Designing a nanobody against 4a-hydroxytetrahydrobiopterin dehydratase

The target is 4a-hydroxytetrahydrobiopterin dehydratase from a Flavobacteriaceae bacterium: MTLYTSNTYAIALEEAAEHWHWLNGALNAEFLFLDFKEAFAFMQQVANLAENHQHHPDWQNIYNKVQIRLHTHDQKAVTDLDIELAKSISALYEKLISAKI

The starting nanobody, numbered sequentially along its chain, is: QVQLVESGGGLVQAGGSLRLSCAASGRTSNLLHMGWFRQAPGKEREFVAAIGRRGRRTYYADSVKGRFTISRDNAKNTVYLQMNSLKPEDTAVYYCAASEFNVPLRLIAKFGLYWGQGTQVTVSS

Backbone model:
């Protein structure tokens, strides 16, 4: 299991690095949507990704905003689990913004 | 707070070129997308081009694909719009925009956090 740092996370994320930033030992992303329904639909799809990865975000939703924080709690670090889930979330997001919904 | 200042607008003949610049200052480290919108007289502000935080992903309106190129110099906190093969229909005030959030392109005009003052581009025939 690889541990990542503020200097190594972005290379590992590849194209997903466009959406995520390092803050307080974690990967962070903030997403805005048209309204609550779009934000919640995104969260439902993220929940499916989290179950498939067996790795779950620390996140919150306020109306049309979804904030996601990824870290591996028992490692107190960013690991491959966080990187792979972040990539999946970024791919989901890019698919959504290329559609008209 | 982030301030955006556009420059490079002016009068140019059809078929000509201009390069717009947008310099960002203030707390710029959290900016994600930066881009360009334009507004012609009597029309709504419309999307032109956007570029991601790292400069790898670019997005263009269909009306400008192949003629306009967006680029980003993060060392200077500046985004550029190279406009080639200009048409009278490109006449508008061009606005720089930036967001600290991942936001779909269709929503940036509604939810963009920061906007510049605009720079006039006039393309004569």
């Amino acid at each position: 299991m690889t541990l990542y740092t503020s200097n190594t996370y972005a290379i590992a994320l590849e194209e997903a690095a466009e959406h995520w930033h390092w803050l307080n030992g974690a990967l962070n992303a903030e997403f805005l949507f048209l309204d609550f329904k779009e934000a919640f639909a995104f969260m439902q799809q993220v929940a499916n990704l989290a179950e498939n990865h067996q790795h779950h975000p620390d996140w919150q939703n306020i109306y049309n905003k979804v904030q996601i924080r990824l870290h591996t709690h028992d490692q107190k670090a960013v690991t491959d689990l966080d990187i792979e889930l972040a990539k999946s979330i970024s791919a989901l997001y890019e698919k959504l913004i290329s559609a008209k919904i | 707070q982030v301030q955006l200042v556009e420059s490079g607008g002016g009068l140019v003949q059809a078929g000509g070129s201009l390069r717009l610049s947008c310099a960002a200052s203030g707390r710029t480290s959290n900016l994600l997308h930066m881009g360009w919108f334009r507004q012609a007289p009597g029309k709504e502000r419309e999307f032109v081009a956007a570029i991601g935080r790292r400069g790898r992903r670019t997005y263009y309106a269909d009306s400008v694909k192949g003629r306009f190129t967006i680029s980003r110099d993060n060392a200077k906190n500046t985004v550029y719009l190279q406009m080639n093969s200009l048409k009278p229909e490109d006449t508008a005030v061009y606005y720089c925009a930036a967001s600290e959030f991942n936001v779909p392109l269709r929503l940036i005009a509604k939810f963009g956090l920061y906007w510049g003052q605009g720079t006039q581009v006039t393309v004569s025939s």

All structures and binding outcomes here are computed predictions, and none has been tested by experiment.

1. One would expect the Asn102→Gly candidate to bind more weakly than the starting design, our first running best. In CDR3, the Asn102 side chain hydrogen-bonds to the backbone of target His19 and Glu30 and rests against target His19, Phe31 and Tyr93. Glycine keeps the main-chain hydrogen bonds but gives up all these side-chain contacts, which suggests that the site needs filling.

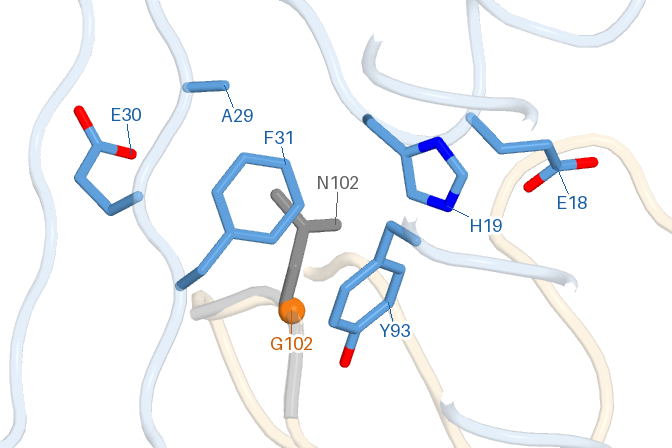
Asn102→Gly is shown near target His19, Glu30, Phe31 and Tyr93, with the old side chain gray, the new residue orange and the target blue. Throughout, dashed lines are the polar contacts of just the one model drawn; only those that persist from model to model count as bonds in the text.

2. For Gly52→Arg/Pro104→Val, the prediction is looser binding than the running best. Gly52 in CDR2 only grazes target Glu18, while Pro104 in CDR3 leans on target Ile97. The candidate cannot be placed reliably on the target, so there are no new contacts to read. Arginine may be too large for the glycine's place, but either change could be responsible.

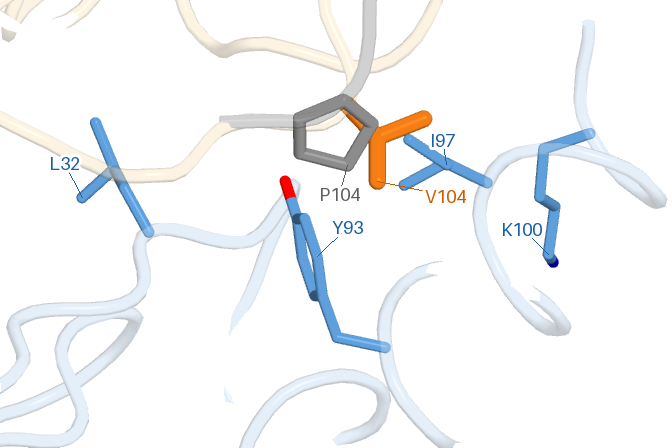
Pro104→Val is shown with target Leu32, Tyr93, Ile97 and Lys100.

3. When binding is modelled for Asn102→His/Arg106→Ile, the result is a large loss relative to the running best. The pair replaces the amide that bonds to the target backbone with a bulkier ring, and removes the CDR3 salt bridge to target Glu38. No dependable bound structure emerges, and the cost cannot be divided between the changes.

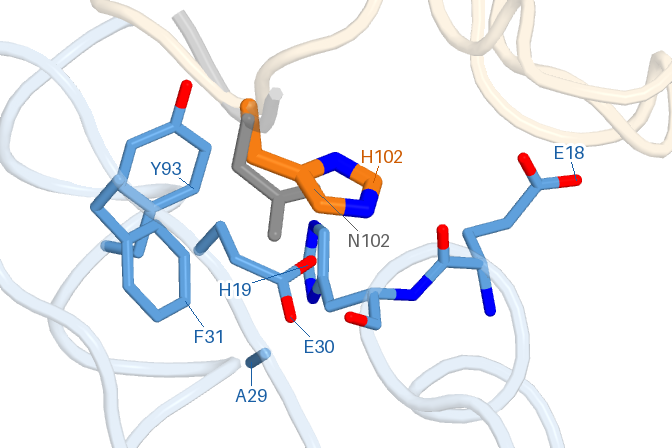
Asn102→His is shown among target His19, Glu30, Phe31 and Tyr93.

4. One would expect Pro104→Leu to bind more tightly than the running best. Where proline meets only target Ile97, leucine reaches Tyr93, Leu96 and Ile97, a hydrophobic face of one target helix. Binder Tyr59 and Leu105 also gain contact with target Ile97, and framework Phe47 with target Ile101. Burying more nonpolar surface probably explains the gain, and Leu104 is carried forward.

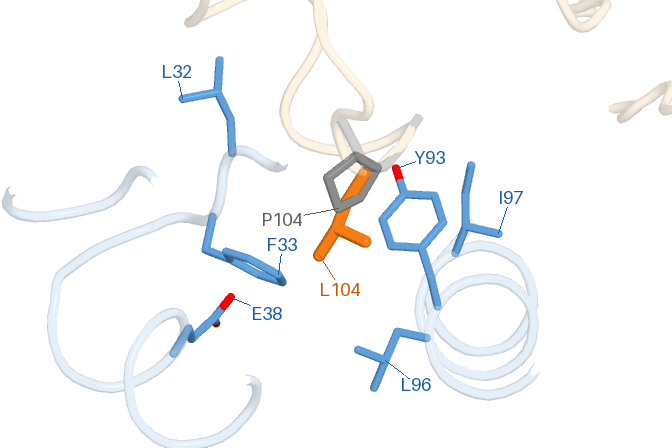
Pro104→Leu is shown beside target Tyr93, Leu96 and Ile97.

5. As for Arg57→Lys, it is predicted to bind about as well as the running best. Arg57 in CDR2 touches target Glu18 and forms a salt bridge with target Glu94. Lysine keeps only the Glu18 contact, and binder Tyr59 also stops resting against Glu94. These losses do not explain the tie, though a positive charge may remain useful near so many glutamates. Arg57 stays.

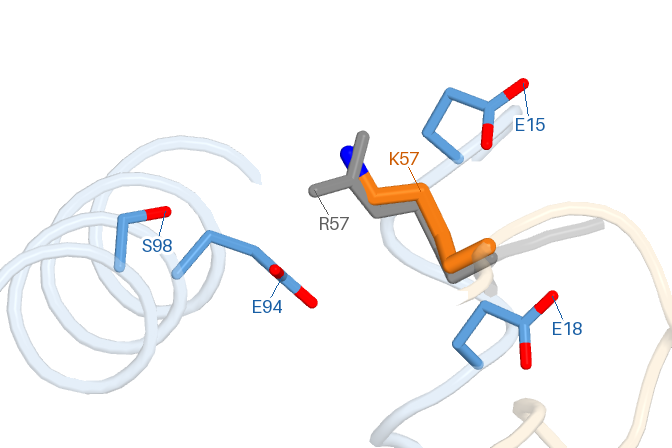
Arg57→Lys is shown with target Glu15, Glu18 and Glu94.

6. Computed binding for Arg54→Leu shows a gain over the running best. Both residues lie against target Ala17 and Glu18 and hydrogen-bond to Glu18 through the CDR2 backbone. Elsewhere, binder Arg57 and Tyr59 lose packing with target Glu18 and Glu94, respectively, so the contacts offer no clear reason for the gain. Perhaps a compact nonpolar side chain better suits the alanine. Leu54 is kept.

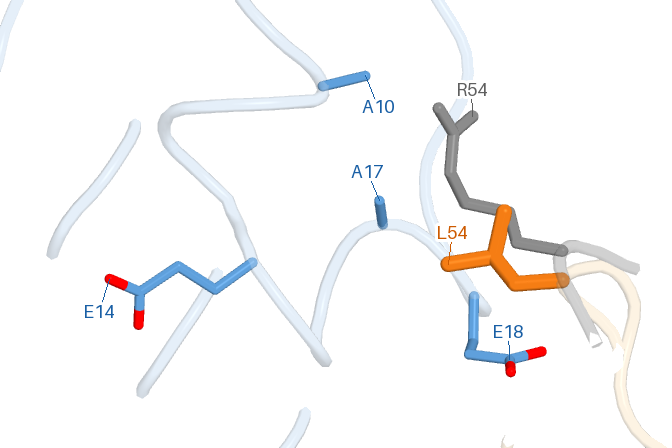
Arg54→Leu is shown near target Glu14, Ala17 and Glu18.

7. The Asn102→Leu/Leu107→Glu candidate would be expected to bind more tightly than the running best. Leu102 gives up the asparagine's side-chain hydrogen bonds but still sits among target His19, Phe31 and Tyr93, and keeps the main-chain pairing with strand residues Glu30 and Leu32 of the target. A site lined with rings plausibly welcomes a hydrocarbon. At binder position 107, glutamate loses contact with target Phe33, stays against Leu34 and adds a hydrogen bond to its backbone, despite the like charge of target Glu38 nearby. Other contacts shift, with binder Leu104 leaving target Ile97 and binder Phe111 leaving target Leu32. Both changes are carried forward, and neither can be credited alone.

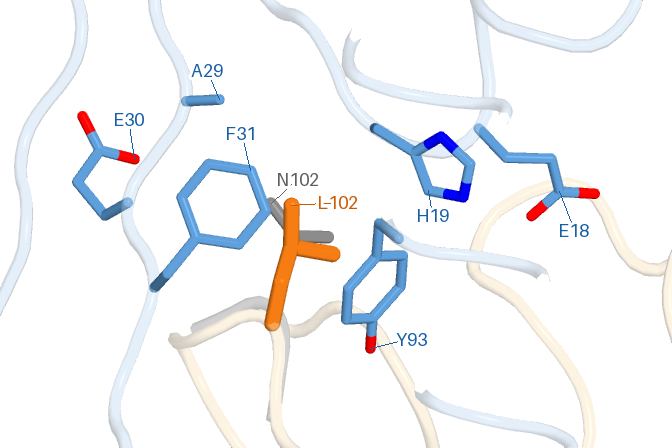
Asn102→Leu is shown among target His19, Glu30, Phe31 and Tyr93.

8. For Gly55→Ile, the prediction is tighter binding than the running best. Glycine hardly reaches target Glu18, whereas isoleucine lies across Glu15 and Glu18 on the target helix and makes a backbone hydrogen bond to Glu18. Glutamate has methylene groups that a nonpolar neighbour can cover. The added contact apparently outweighs the loss of hydrogen bonds from binder Arg53 to the backbone of target Ala17 and Trp20. Ile55 joins the running best.

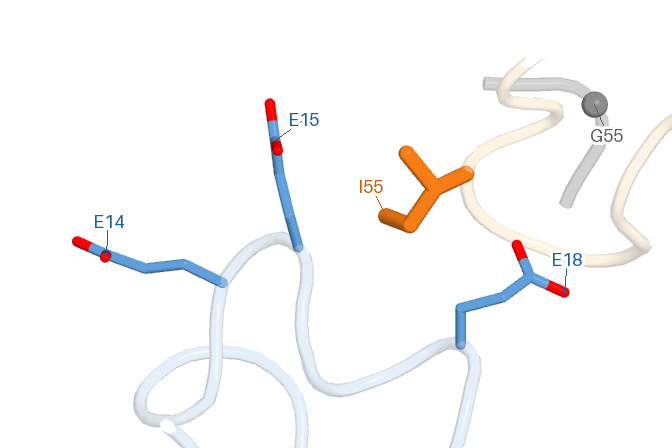
Gly55→Ile is shown with target Glu14, Glu15 and Glu18, the old binder being laid onto the new pose.

9. Modelling Arg106→Glu gives a large loss in binding relative to the running best. Arg106 pairs with target Glu38, and reversing its charge would set two carboxylates face to face. No reliable complex is obtained, so that repulsion is an inference. Unlike candidate 3, however, this one isolates position 106 and points to the value of its salt bridge.

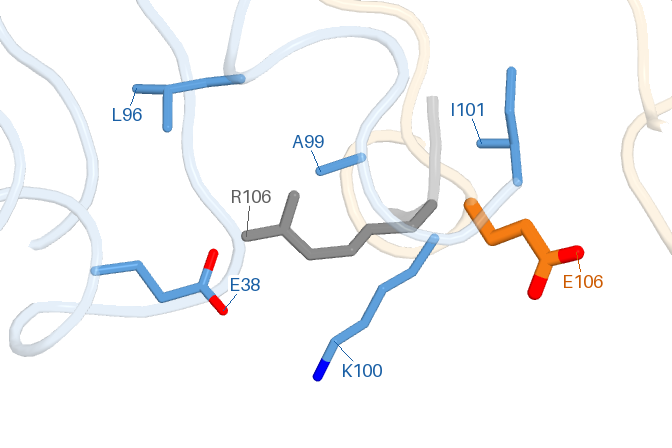
Arg106→Glu is laid onto the earlier design's pose, near target Glu38, Leu96 and Lys100.

10. One would expect Ile55→Gly/Leu102→Phe to bind far more weakly than the running best. Glycine surrenders the packing against target Glu15 and Glu18, although binder Arg53 regains its bonds to the target backbone. Phe102 keeps the same partners as leucine, while binder His33 loses target Ile97. Undoing candidate 8 probably accounts for some of the drop. The ring may also fit less well, but the contacts do not show this.

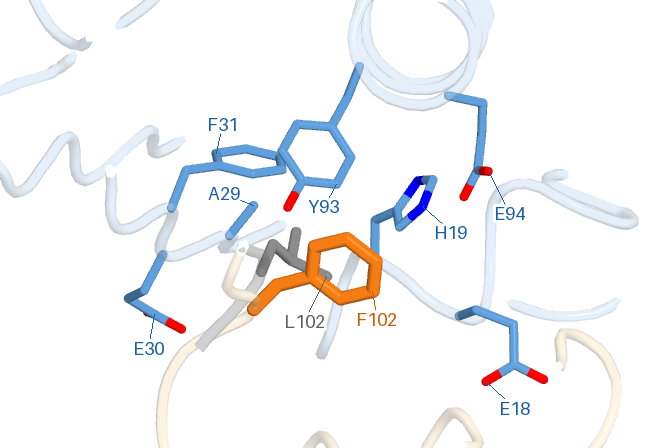
Leu102→Phe is shown among target His19, Phe31 and Tyr93.

11. As for Arg57→Ala, it is predicted to bind much more loosely than the running best. At this stage Arg57 forms salt bridges with both Glu15 and Glu94 of the target, and alanine makes no lasting contact. Lysine is tolerated in the earlier background of candidate 5 even without a salt bridge, so the likely need is a long, positive side chain in this acidic region.

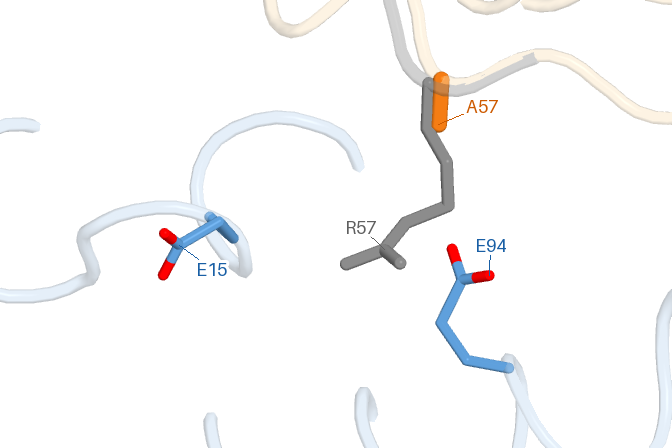
Arg57→Ala is shown with target Glu15 and Glu94.

12. When binding is computed for Gly52→Pro, the result is a large loss against the running best. Gly52 makes only glancing contact with target Glu18, and the candidate has no trustworthy placement, so contacts explain little. Proline restricts backbone angles and may distort CDR2. Candidate 2 is also consistent with a need for a small or flexible residue here.

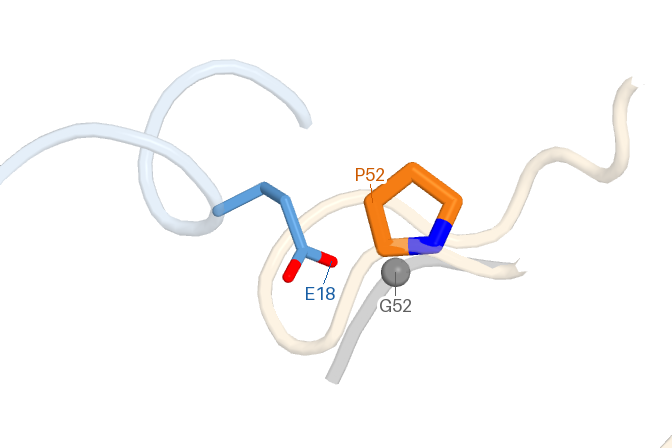
Gly52→Pro is laid onto the earlier design's pose, beside target Glu18.

13. The Phe101→Gln/Leu102→Tyr candidate would be expected to bind far more weakly than the running best. Binder Phe101 covers target strand residues Glu30, Leu32 and Lys65, next to the site that Leu102 fills. Glutamine removes that aromatic surface, and tyrosine brings extra bulk and a hydroxyl. Either could disturb CDR3, and no convincing complex is available to tell them apart.

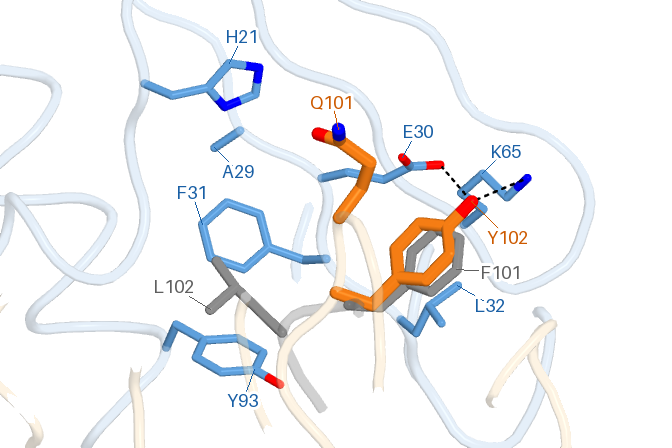
Phe101→Gln/Leu102→Tyr is shown with target Glu30, Phe31, Leu32, Lys65 and Tyr93.

14. For Phe111→Leu, the prediction is tighter binding than the running best. Phe111 in CDR3 no longer has a consistent target partner. Leucine restores contact with target Leu32, and binder Val103 gains contact with the same residue. The smaller side chain seems to let the loop settle around this hydrophobic spot, a reminder that more bulk need not mean more contact. Leu111 is carried forward.

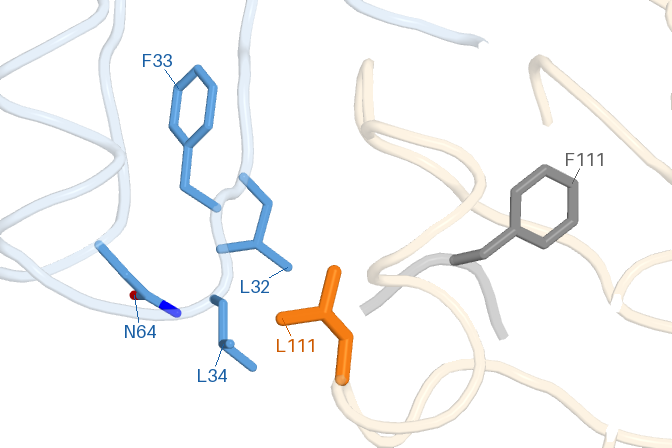
Phe111→Leu is shown with target Leu32, Phe33, Leu34 and Asn64, the old binder being laid onto the new pose.

15. Modelled binding for Arg56→Asn shows a loss relative to the running best. Arg56 hydrogen-bonds through its backbone to target Glu18, which asparagine only brushes. Binder Ile55 also loses its packing against Glu18, and Tyr59 its packing against target Glu94. The arginine side chain may therefore act indirectly, through the shape of CDR2 or attraction to the acidic surface.

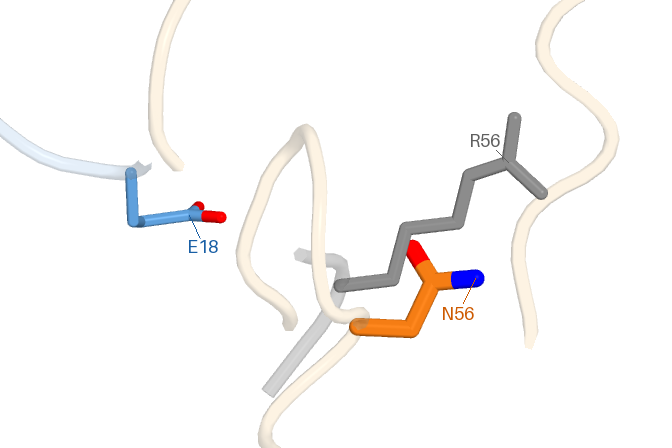
Arg56→Asn is shown beside target Glu18.

16. One would expect Leu54→Tyr to bind more weakly than the running best. The backbone hydrogen bond to target Glu18 survives, but the side chain trades contact with target Ala17 for contact with Glu18. Since leucine fares better than both arginine and tyrosine, a medium-sized aliphatic group appears to suit this part of the helix.

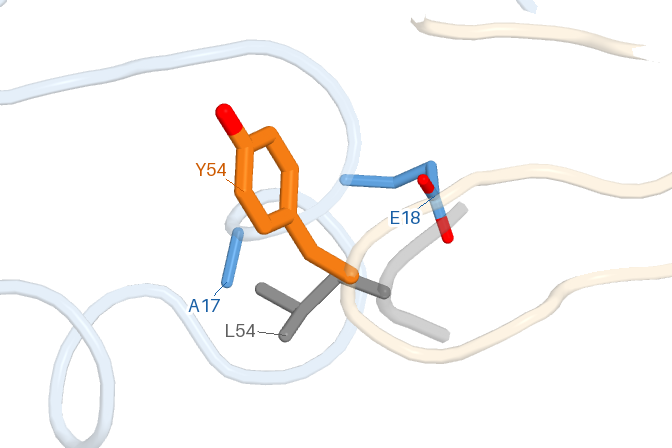
Leu54→Tyr is shown with target Ala17 and Glu18.

17. As for Leu105→Met, it is predicted to bind more loosely than the running best. Leu105 in CDR3 nestles against target Ile97, Ser98 and Ile101 at the end of a helix, and shares a main-chain hydrogen bond with Ile97. Methionine retains only the packing against Ile97. Both side chains are hydrophobic, so leucine's branched shape is the likely difference.

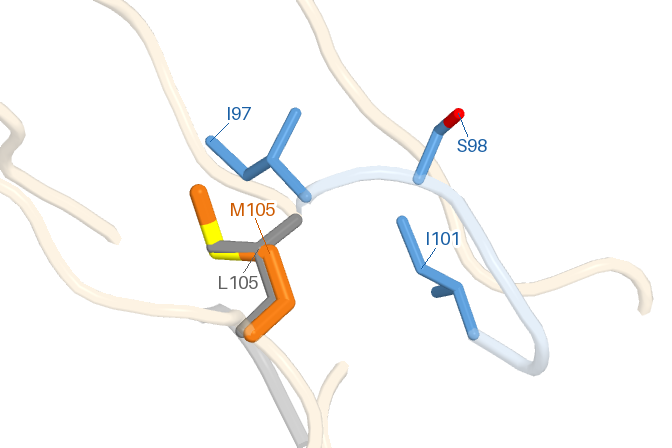
Leu105→Met is shown with target Ile97, Ser98 and Ile101.

18. When binding is modelled for Leu102→Gly/Leu104→Tyr, the result is a large loss relative to the running best. Glycine would empty the site between target His19, Phe31 and Tyr93, as in candidate 1. Tyrosine may crowd the place where Leu104 meets target Phe33, Tyr93 and Leu96. The bound arrangement is too uncertain to confirm either idea or to apportion the loss.

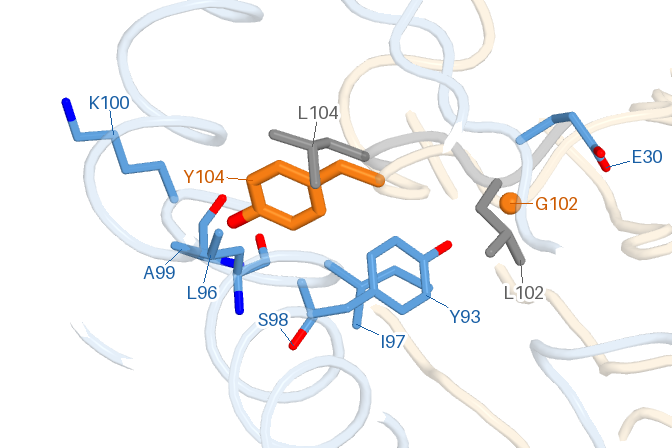
Leu102→Gly/Leu104→Tyr is laid onto the earlier design's pose, near target Glu30, Tyr93, Leu96 and Ile97.

The overall best is candidate 14, which carries Arg54→Leu/Gly55→Ile/Asn102→Leu/Pro104→Leu/Leu107→Glu/Phe111→Leu. Its interface is modelled with confidence, and it is predicted to bind far better than the starting design.

Its sequence is: QVQLVESGGGLVQAGGSLRLSCAASGRTSNLLHMGWFRQAPGKEREFVAAIGRLIRRTYYADSVKGRFTISRDNAKNTVYLQMNSLKPEDTAVYYCAASEFLVLLREIAKLGLYWGQGTQVTVSS

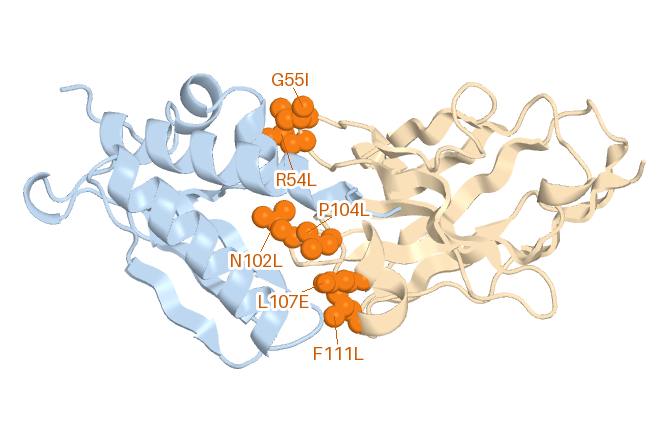
The whole final complex is shown with the target pale blue, the binder pale orange and the side chains that differ from the start as orange spheres.

Against this target, the predictions favor a largely hydrophobic CDR3. Binder Phe101, Val103 and Leu111 gather around target Leu32, while branched leucines at 104 and 105 cover the target from Tyr93 to Ile101. Binder position 102 pairs its backbone with the target strand and appears to need a side chain among His19, Phe31 and Tyr93. Leucine serves there, although its benefit is seen only together with Glu107.

In CDR2, the predictions favor aliphatic side chains at 54 and 55 against the helix bearing target Glu15, Ala17 and Glu18, with glycine kept at 52 and arginine at 56. They also favor long, positive side chains at binder position 57, facing target Glu15 and Glu94, and at 106 in CDR3, facing target Glu38.

The changes they disfavor are alanine at 57, charge reversal at 106, proline at 52, glycine at 102, tyrosine at 54, asparagine at 56 and methionine at 105. Aromatic rings at 102 or 104 also call for caution, though they appear only in paired changes and their own cost remains uncertain.